User: The target is the GST C-terminal domain-containing protein from Amorphochlora amoebiformis.

Target sequence: MYRGPMDASLRADQLKSVKSYLDFLEHLLSDPKAPGADTPAADGPFCAGSKPSLGDLVAYPTFVFIDYMLPKKFGWKDVFETRPGLARWWDAMNHWEPASRVGDEVTEALISWDNDGRWERVGIEEQVKTSTNLQWSFD

Starting minibinder: MKKFSKKEKELLKYLKDIIDDELDPKDGKPVKIKKKSGSNDEETVAYPLLKPFYDFYRDVLGDPDDLFKIIEAIIELIEEFEEEEN

In silico complex, binder last:
């Protein structure tokens, strides 16, 4: 499935796609004119409104990865600083005990893999250091 | 009994399609999200919530264990959510 080192240009292009996705989610969470804007869902911190729902559960573990990997390996700034809807969502999810517990488990795995040299072996750290003609961080 | 919203069902279906995508890419059309004012005929609407992150795990991180950990975490959260609803 995953085979060999990733091409640096492909890796950097996919990081640009991550930025676009974060901006899209911010738009959905913050824009009163977004889909469902005429319903209570637009008013809550969660994807579907004032209470967690399936969308939040599906998204949350990926944001644990994003919060760890983007700053530590690719030099991103805090993705929540410029995205208040996501920041509100992230805070709300982290105050829901089952989510924070699962998030801690995912974070423990990320730290263990990092300590075992996973990201060094796939070439991420060397590519970021040496491919200075590519953009690795986005705001 | 908890019913999933239409959006929640679409997200779960999209996650399943991502998992199945290795063998035969689906019809190739992205899941369409309602256009905002000012978007014209451009059908480059964003992929559903998880497609860019699936590409992130595959193309940026390069190890399938990341995807499996995400799936495991999602399943655990669903189980916790259902227990609180009971």
């Amino acid at each position: 499935m995953y085979r060999g080192p990733m091409d640096a240009s492909l890796r950097a292009d996919q990081l640009k796609s991550v930025k676009s996705y974060l901006d899209f989610l911010e738009h959905l969470l913050s824009d009163p004119k977004a889909p469902g804007a005429d319903t209570p869902a637009a008013d809550g911190p969660f994807c579907a409104g004032s209470k967690p729902s399936l969308g939040d559960l599906v998204a949350y573990p990926t944001f644990v990865f994003i919060d760890y990997m983007l700053p530590k390996k690719f030099g991103w700034k805090d993705v929540f600083e410029t995205r208040p809807g996501l920041a509100r969502w992230w805070d709300a999810m982290n105050h829901w005990e089952p989510a924070s517990r699962v998030g801690d488990e995912v974070t423990e795995a990320l730290i263990s893999w990092d300590n075992d040299g996973r990201w060094e072996r796939v070439g991420i750290e060397e590519q970021v250091k040496t491919s200075t003609n590519l953009q690795w961080s986005f705001d | 009994m908890k019913k999933f919203s239409k959006k929640e069902k679409e997200l779960l279906k999209y996650l399943k399609d991502i998992i199945d995508d290795e063998l035969d890419p689906k019809d190739g059309k992205p899941v369409k999200i309602k256009k905002k004012s000012g978007s014209n005929d451009e059908e480059t609407v964003a992929y559903p919530l998880l497609k860019p992150f699936y590409d992130f795990y595959r193309d940026v991180l390069g190890d399938p264990d990341d995807l499996f950990k995400i799936i495991e975490a999602i399943i655990e959260l669903i189980e916790e959510f259902e227990e609180e609803e009971n």

Expert: Every structure and binding effect described here is a computed prediction, not a measurement.

User: Label the P52H variant as a predicted gain, loss or neutral for binding.

Expert: A predicted gain. In the binder's second helix, P52 touches only target Y21, whereas histidine reaches S17 too. The binder repositions, and its F53 leaves Y21. The added reach may help, as may removing a proline from a helix. P52H is carried forward in the running best.

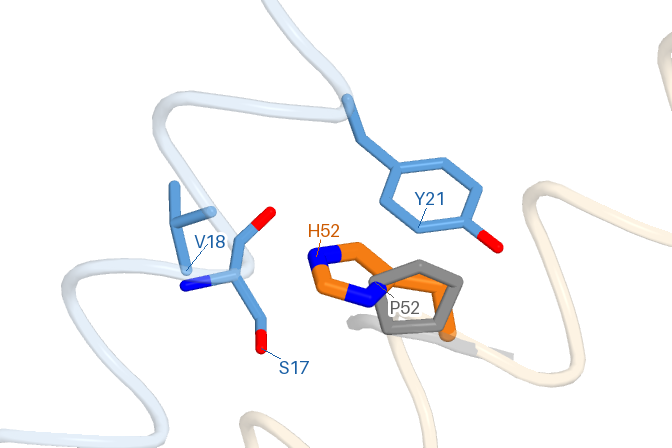
P52H near target S17, V18 and Y21, with the old side chain gray, the new one orange and target residues blue. The close-ups each come from a single predicted structure, whose polar contacts are dashed; the text counts only contacts that most of the models share.

User: True or false: with L49I and F53L, the binder is predicted to bind less well than the running best.

Expert: True, predicted binding is weaker. Both sit in the second helix, L49 against target L25 and A59, and F53 against target T62, F63 and I66. The variant has no reliable placement. Both side chains stay hydrophobic, so shape may matter, but their effects cannot be separated here.

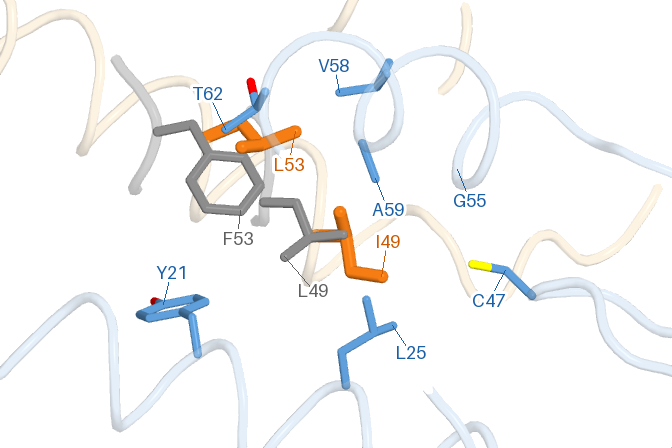
L49I and F53L overlaid on the earlier pose, near target Y21, V58, A59 and T62.

User: I'm deciding whether to order N40G with R58E. Is predicted binding better or worse?

Expert: Much worse, and the model cannot place the binder with confidence. Binder N40, in a loop, has no consistent target contact, and R58, in the second helix, only grazes target M6. These contacts do not explain the drop; added flexibility or the charge reversal might.

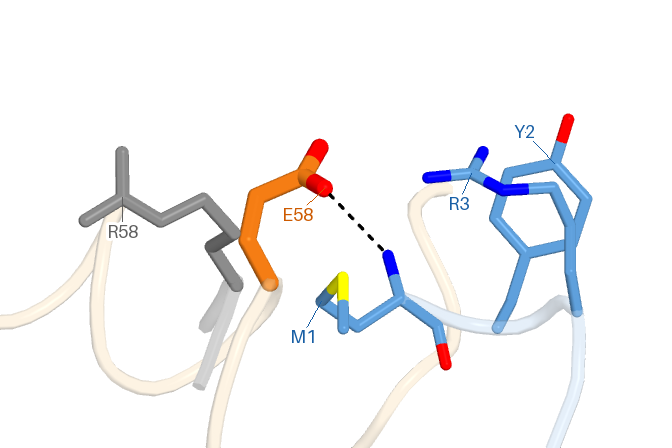
R58E near target M1, Y2 and R3.

User: Is F53L alone a predicted gain, loss or neutral?

Expert: A predicted loss, with no dependable binding position. Leucine probably cannot fill the space that the binder's aromatic ring occupies against target T62, F63 and I66. This substitution could account for the earlier loss with L49I, whose own effect remains unknown.

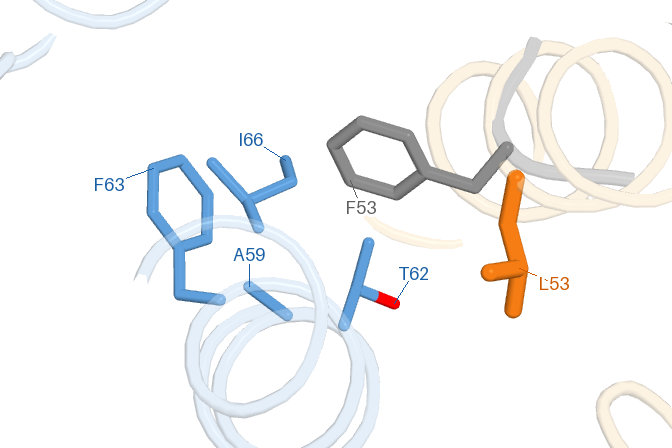
F53L near target A59, T62, F63 and I66.

User: True or false: S39F is expected to bind less well than the running best.

Expert: False; predicted binding is about the same. Serine in this binder loop skims target G36, and phenylalanine only skims G36 and D38. The ring apparently finds nowhere to bury itself, so the running best keeps serine.

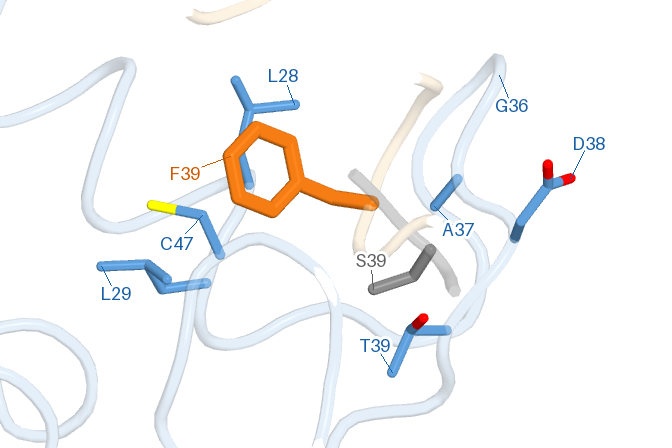
S39F near target G36, A37 and D38.

User: Would ordering S39V with D59N get me better or worse predicted binding?

Expert: Neither; it is about the same. The binder's loop residue trades a glancing contact with target G36 for equally faint ones with A34 and P35. In the second helix, N59 rests against target Q14 just as aspartate does. Elsewhere, binder L11 and E22 gain target L54 and Y2, respectively, while F53 loses I66. Neither substitution is kept.

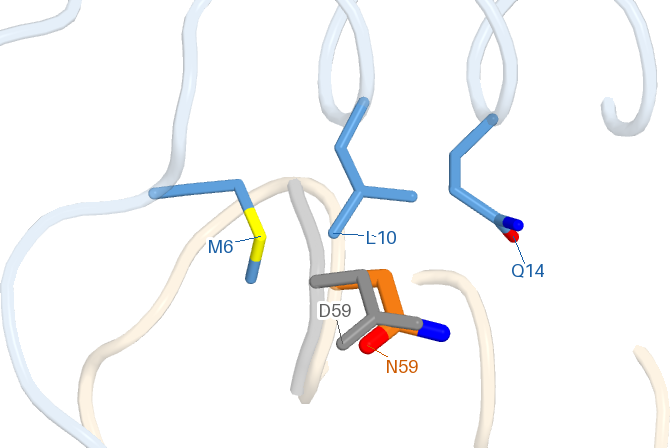
D59N near target M6, L10 and Q14.

User: How would you label T44V with V60F: predicted gain, loss or neutral?

Expert: A predicted loss, with the binder's placement uncertain. Both lie in its second helix. T44 only brushes target F24, but V60 nestles against target Q14, L15 and F74 and makes a backbone hydrogen bond to R11. Phenylalanine may crowd that site, though T44V could contribute.

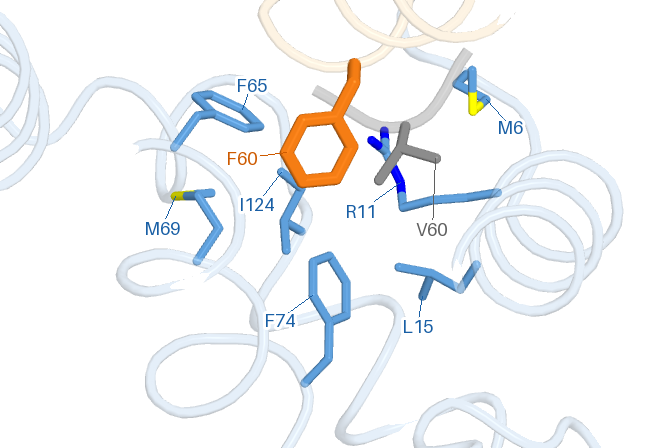
V60F near target R11, L15, F65 and F74.

User: True or false: L77A lowers predicted binding relative to the running best.

Expert: True, it is expected to bind less well, and no convincing pose emerges. L77, in the binder's third helix, sits among target L57, Y60, P61, A99 and V102. Alanine probably leaves much of this hydrophobic pocket empty.

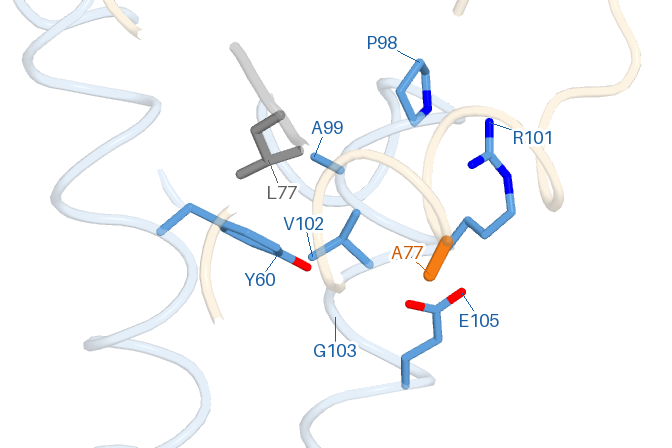
L77A overlaid on the earlier pose, near target Y60, A99 and V102.

User: I'm considering ordering F56L. Does the model have it binding better or worse?

Expert: Far worse in the model, which finds no trustworthy arrangement. F56, in the binder's second helix, lies against target V18. That contact alone hardly explains so large a drop, but the broad, flat ring may provide a fit that leucine cannot.

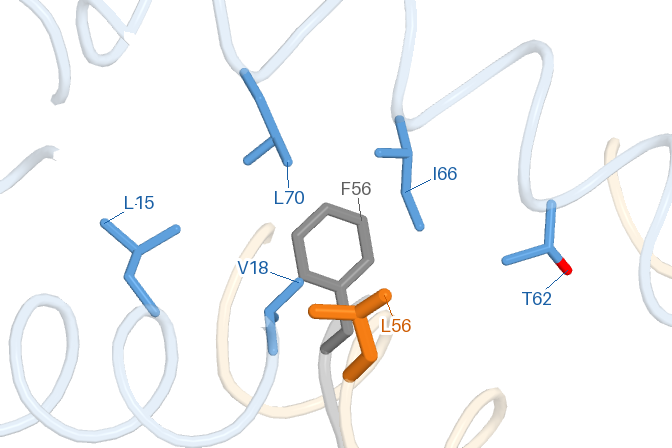
F56L near target L15, V18, T62 and I66.

User: Classify I74Y as a predicted gain, loss or neutral.

Expert: A large predicted loss, leaving the docking unresolved. I74, in the binder's third helix, fits against target V58 and P61. Tyrosine is longer and carries a polar hydroxyl, and this nonpolar patch probably cannot accommodate it.

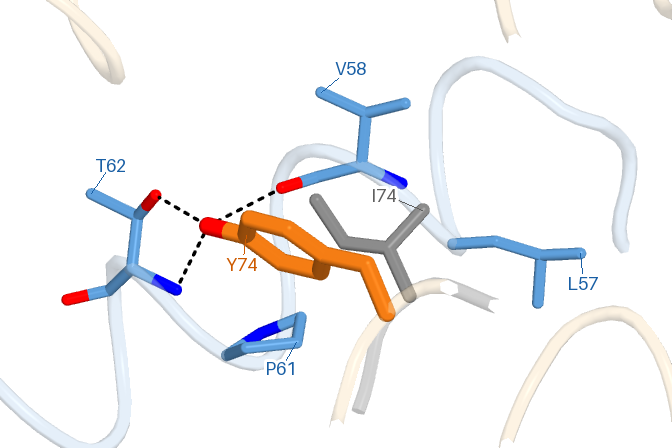
I74Y near target L57, V58, P61 and T62.

User: True or false: I70H with L77F is predicted to fall short of the running best.

Expert: True; predicted binding is far weaker, without a reliable pose. In the binder's third helix, I70 covers target P61 and F65, while L77 fills the pocket around Y60 and V102. Histidine brings polarity to a greasy surface and phenylalanine may overfill the pocket, so either could be responsible.

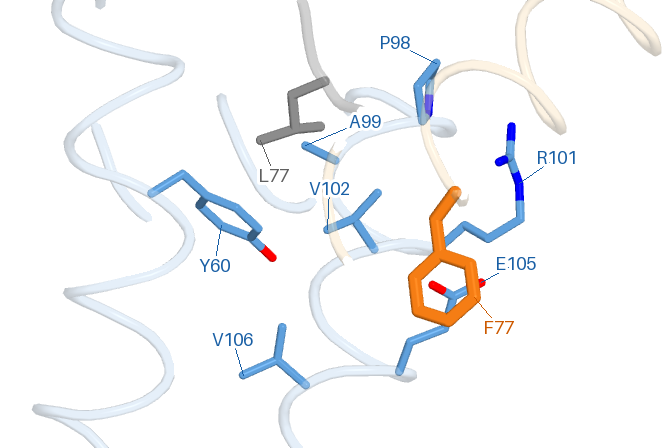
L77F overlaid on the earlier pose, near target Y60, A99 and V102.

User: Before I order D59N with D66A, is it expected to bind better or worse?

Expert: Much better, by prediction. Binder N59 keeps its contact with target Q14, now hydrogen bonds to it, and reaches L10. In the third helix, D66 touches target F65 and W119 and forms a salt bridge with R118; alanine gives up that bridge and sits against F65 and W113. Among other changes, binder L11 gains target V58, while Y57 loses its hydrogen bond to T62.

A small nonpolar residue may suit those aromatic rings better than a charge. D59N with S39V is neutral, which points toward D66A or the combination, but no variant isolates D66A. Both substitutions join P52H in the running best.

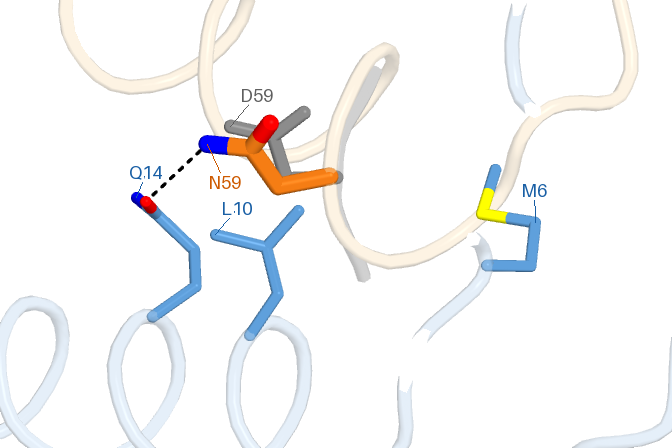
D59N near target M6, L10 and Q14.

User: Gain, loss or neutral: what is predicted for F56I with D65E?

Expert: A large predicted loss. Binder F56 now touches target Q14 and V18, and isoleucine keeps only V18. In the third helix, E65 preserves aspartate's salt bridge to target R118 but loses W113. Binder L61 also leaves target W119. Given F56L, losing the ring is a plausible cause, though D65E may contribute.

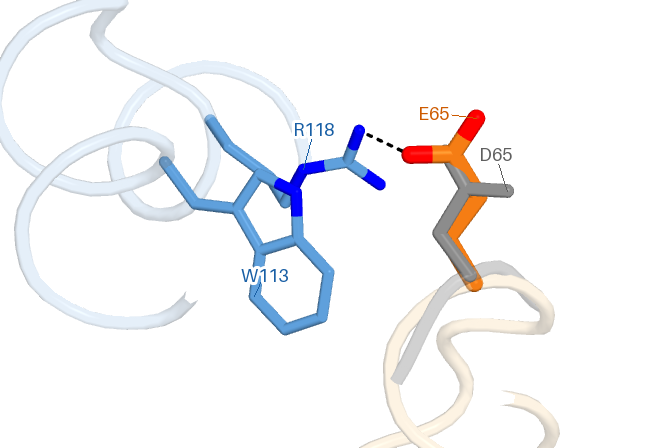
D65E near target W113 and R118.

User: True or false: L49K is modelled as binding less well than the running best.

Expert: True, far less well in the model. Binder L49 now lies against target Y21, V58 and A59. Lysine keeps only Y21, adding a backbone hydrogen bond to it. The binder moves, restoring Y57's hydrogen bond to target T62, but its L11, E42 and V45 lose contacts. A charge probably suits this hydrophobic patch poorly.

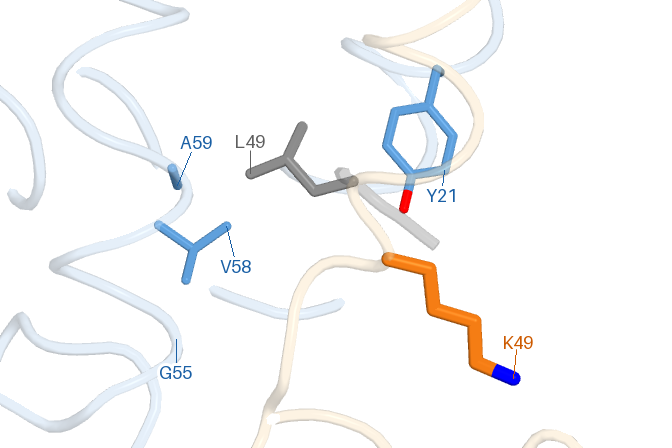
L49K near target Y21, G55, V58 and A59.

User: Suppose I order V45P. Should I expect better or worse binding?

Expert: Predicted binding is much worse. Early in the binder's second helix, V45 touches target C47 and G55. Proline instead meets target L28 and makes a backbone hydrogen bond to Y21. Despite some new contacts elsewhere, binder A46 leaves target L54 and N59 loses its hydrogen bond to Q14. Proline may distort this end of the helix.

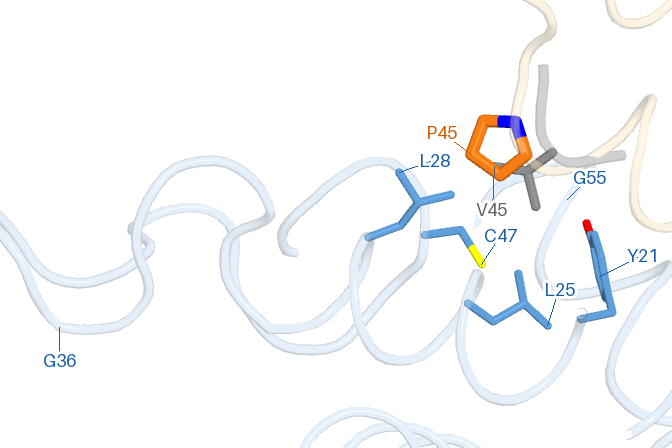
V45P near target Y21, L28, C47 and G55.

User: Label A46E as a predicted gain, loss or neutral.

Expert: A large predicted loss. A46, in the binder's second helix, tucks against target L54 and V58, whereas glutamate makes no lasting target contact. The binder settles differently, and its L11, E42 and V45 lose contacts. The spot seems too tight and nonpolar for a long, charged side chain.

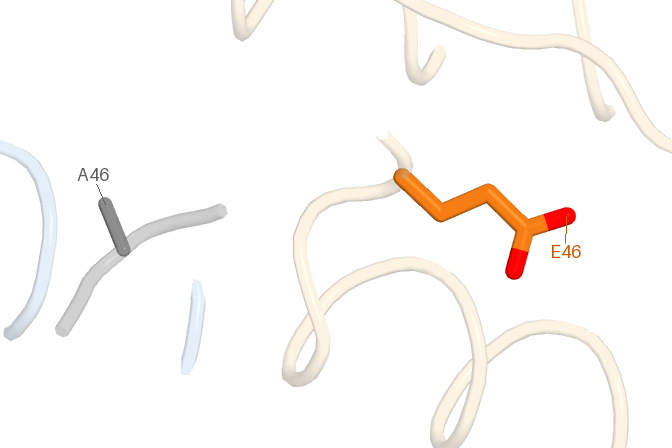
A46E, with the old binder overlaid on the new pose and no target residue near enough to draw.

User: True or false: E43Q with F56I weakens predicted binding compared with the running best.

Expert: True, predicted binding falls sharply. Position 43, in the binder's second helix, has no consistent target contact as either residue. I56 again keeps target V18 but loses Q14, while binder H52 leaves V18 and N59 loses its hydrogen bond to Q14. F56I is the likelier cause, although it never appears alone.

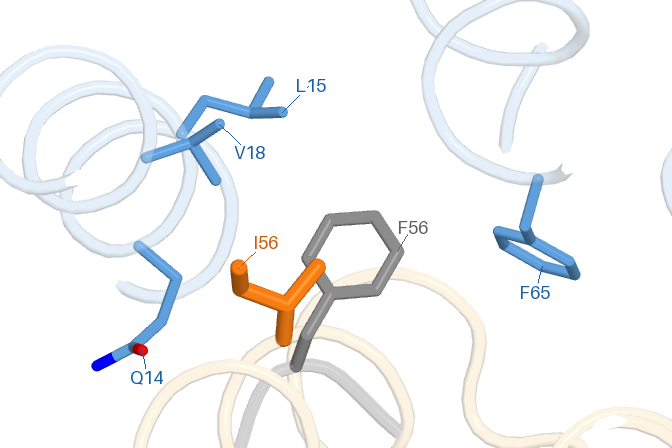
F56I near target Q14, L15, V18 and F65.

User: I'm weighing an order of A46F with R58L. Better or worse predicted binding?

Expert: Far worse, by prediction. Binder F46 touches target G55 in place of alanine's L54 and V58, while position 58 only grazes target M6 either way. Binder L11, E42 and V45 again lose their previous contacts, despite gains elsewhere. Together with A46E, this suggests little room at position 46, but R58L may share responsibility.

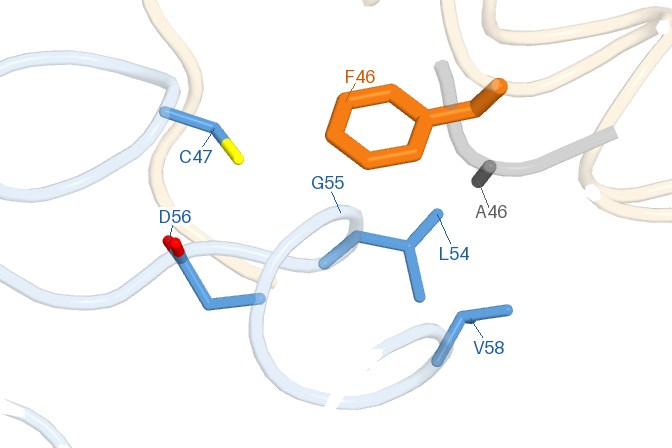
A46F near target C47, L54, G55 and V58.

User: Which design is best overall, and what does this target want from a binder?

Expert: The best carries P52H, D59N and D66A. It has a confidently modelled interface and is predicted to bind far better than the start.

Final sequence: MKKFSKKEKELLKYLKDIIDDELDPKDGKPVKIKKKSGSNDEETVAYPLLKHFYDFYRNVLGDPDALFKIIEAIIELIEEFEEEEN

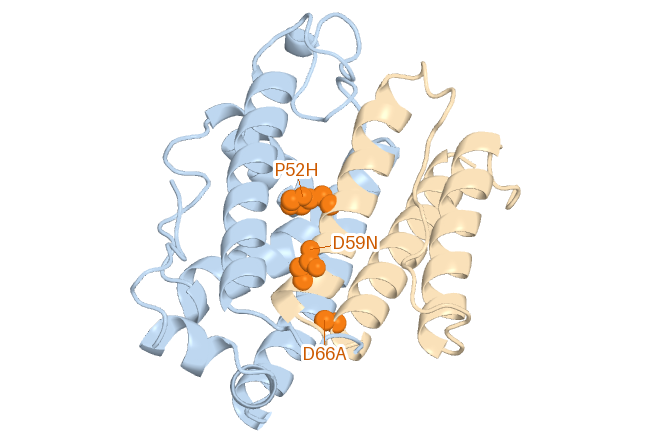
The whole final complex, with the target pale blue, the binder pale orange and side chains changed from the start as orange spheres.

The predictions favor closely fitted hydrophobic side chains along the binder's second and third helices. The second wants valine at 45, a small residue at 46 against target L54 and V58, leucine at 49, and aromatic rings at 53 and 56, against target T62 and V18. Histidine is favored over proline at 52, beside target S17 and Y21. The third wants medium-sized aliphatic residues: I74 against target V58 and P61, and L77 in the pocket by Y60 and V102. Binder V60 and I70 look worth keeping, though each is changed only alongside another substitution.

Among the polar contacts, the predictions favor binder N59 hydrogen bonding to target Q14, in combination with A66 against target F65 and W113. Binder D63 and D65 still supply salt bridges to target R118, and loop position 39 appears tolerant. The predictions argue against charges at binder positions 46 and 49, proline at 45, aliphatic replacements at 53 and 56, a bulky ring at 74, and trimming L77 to alanine.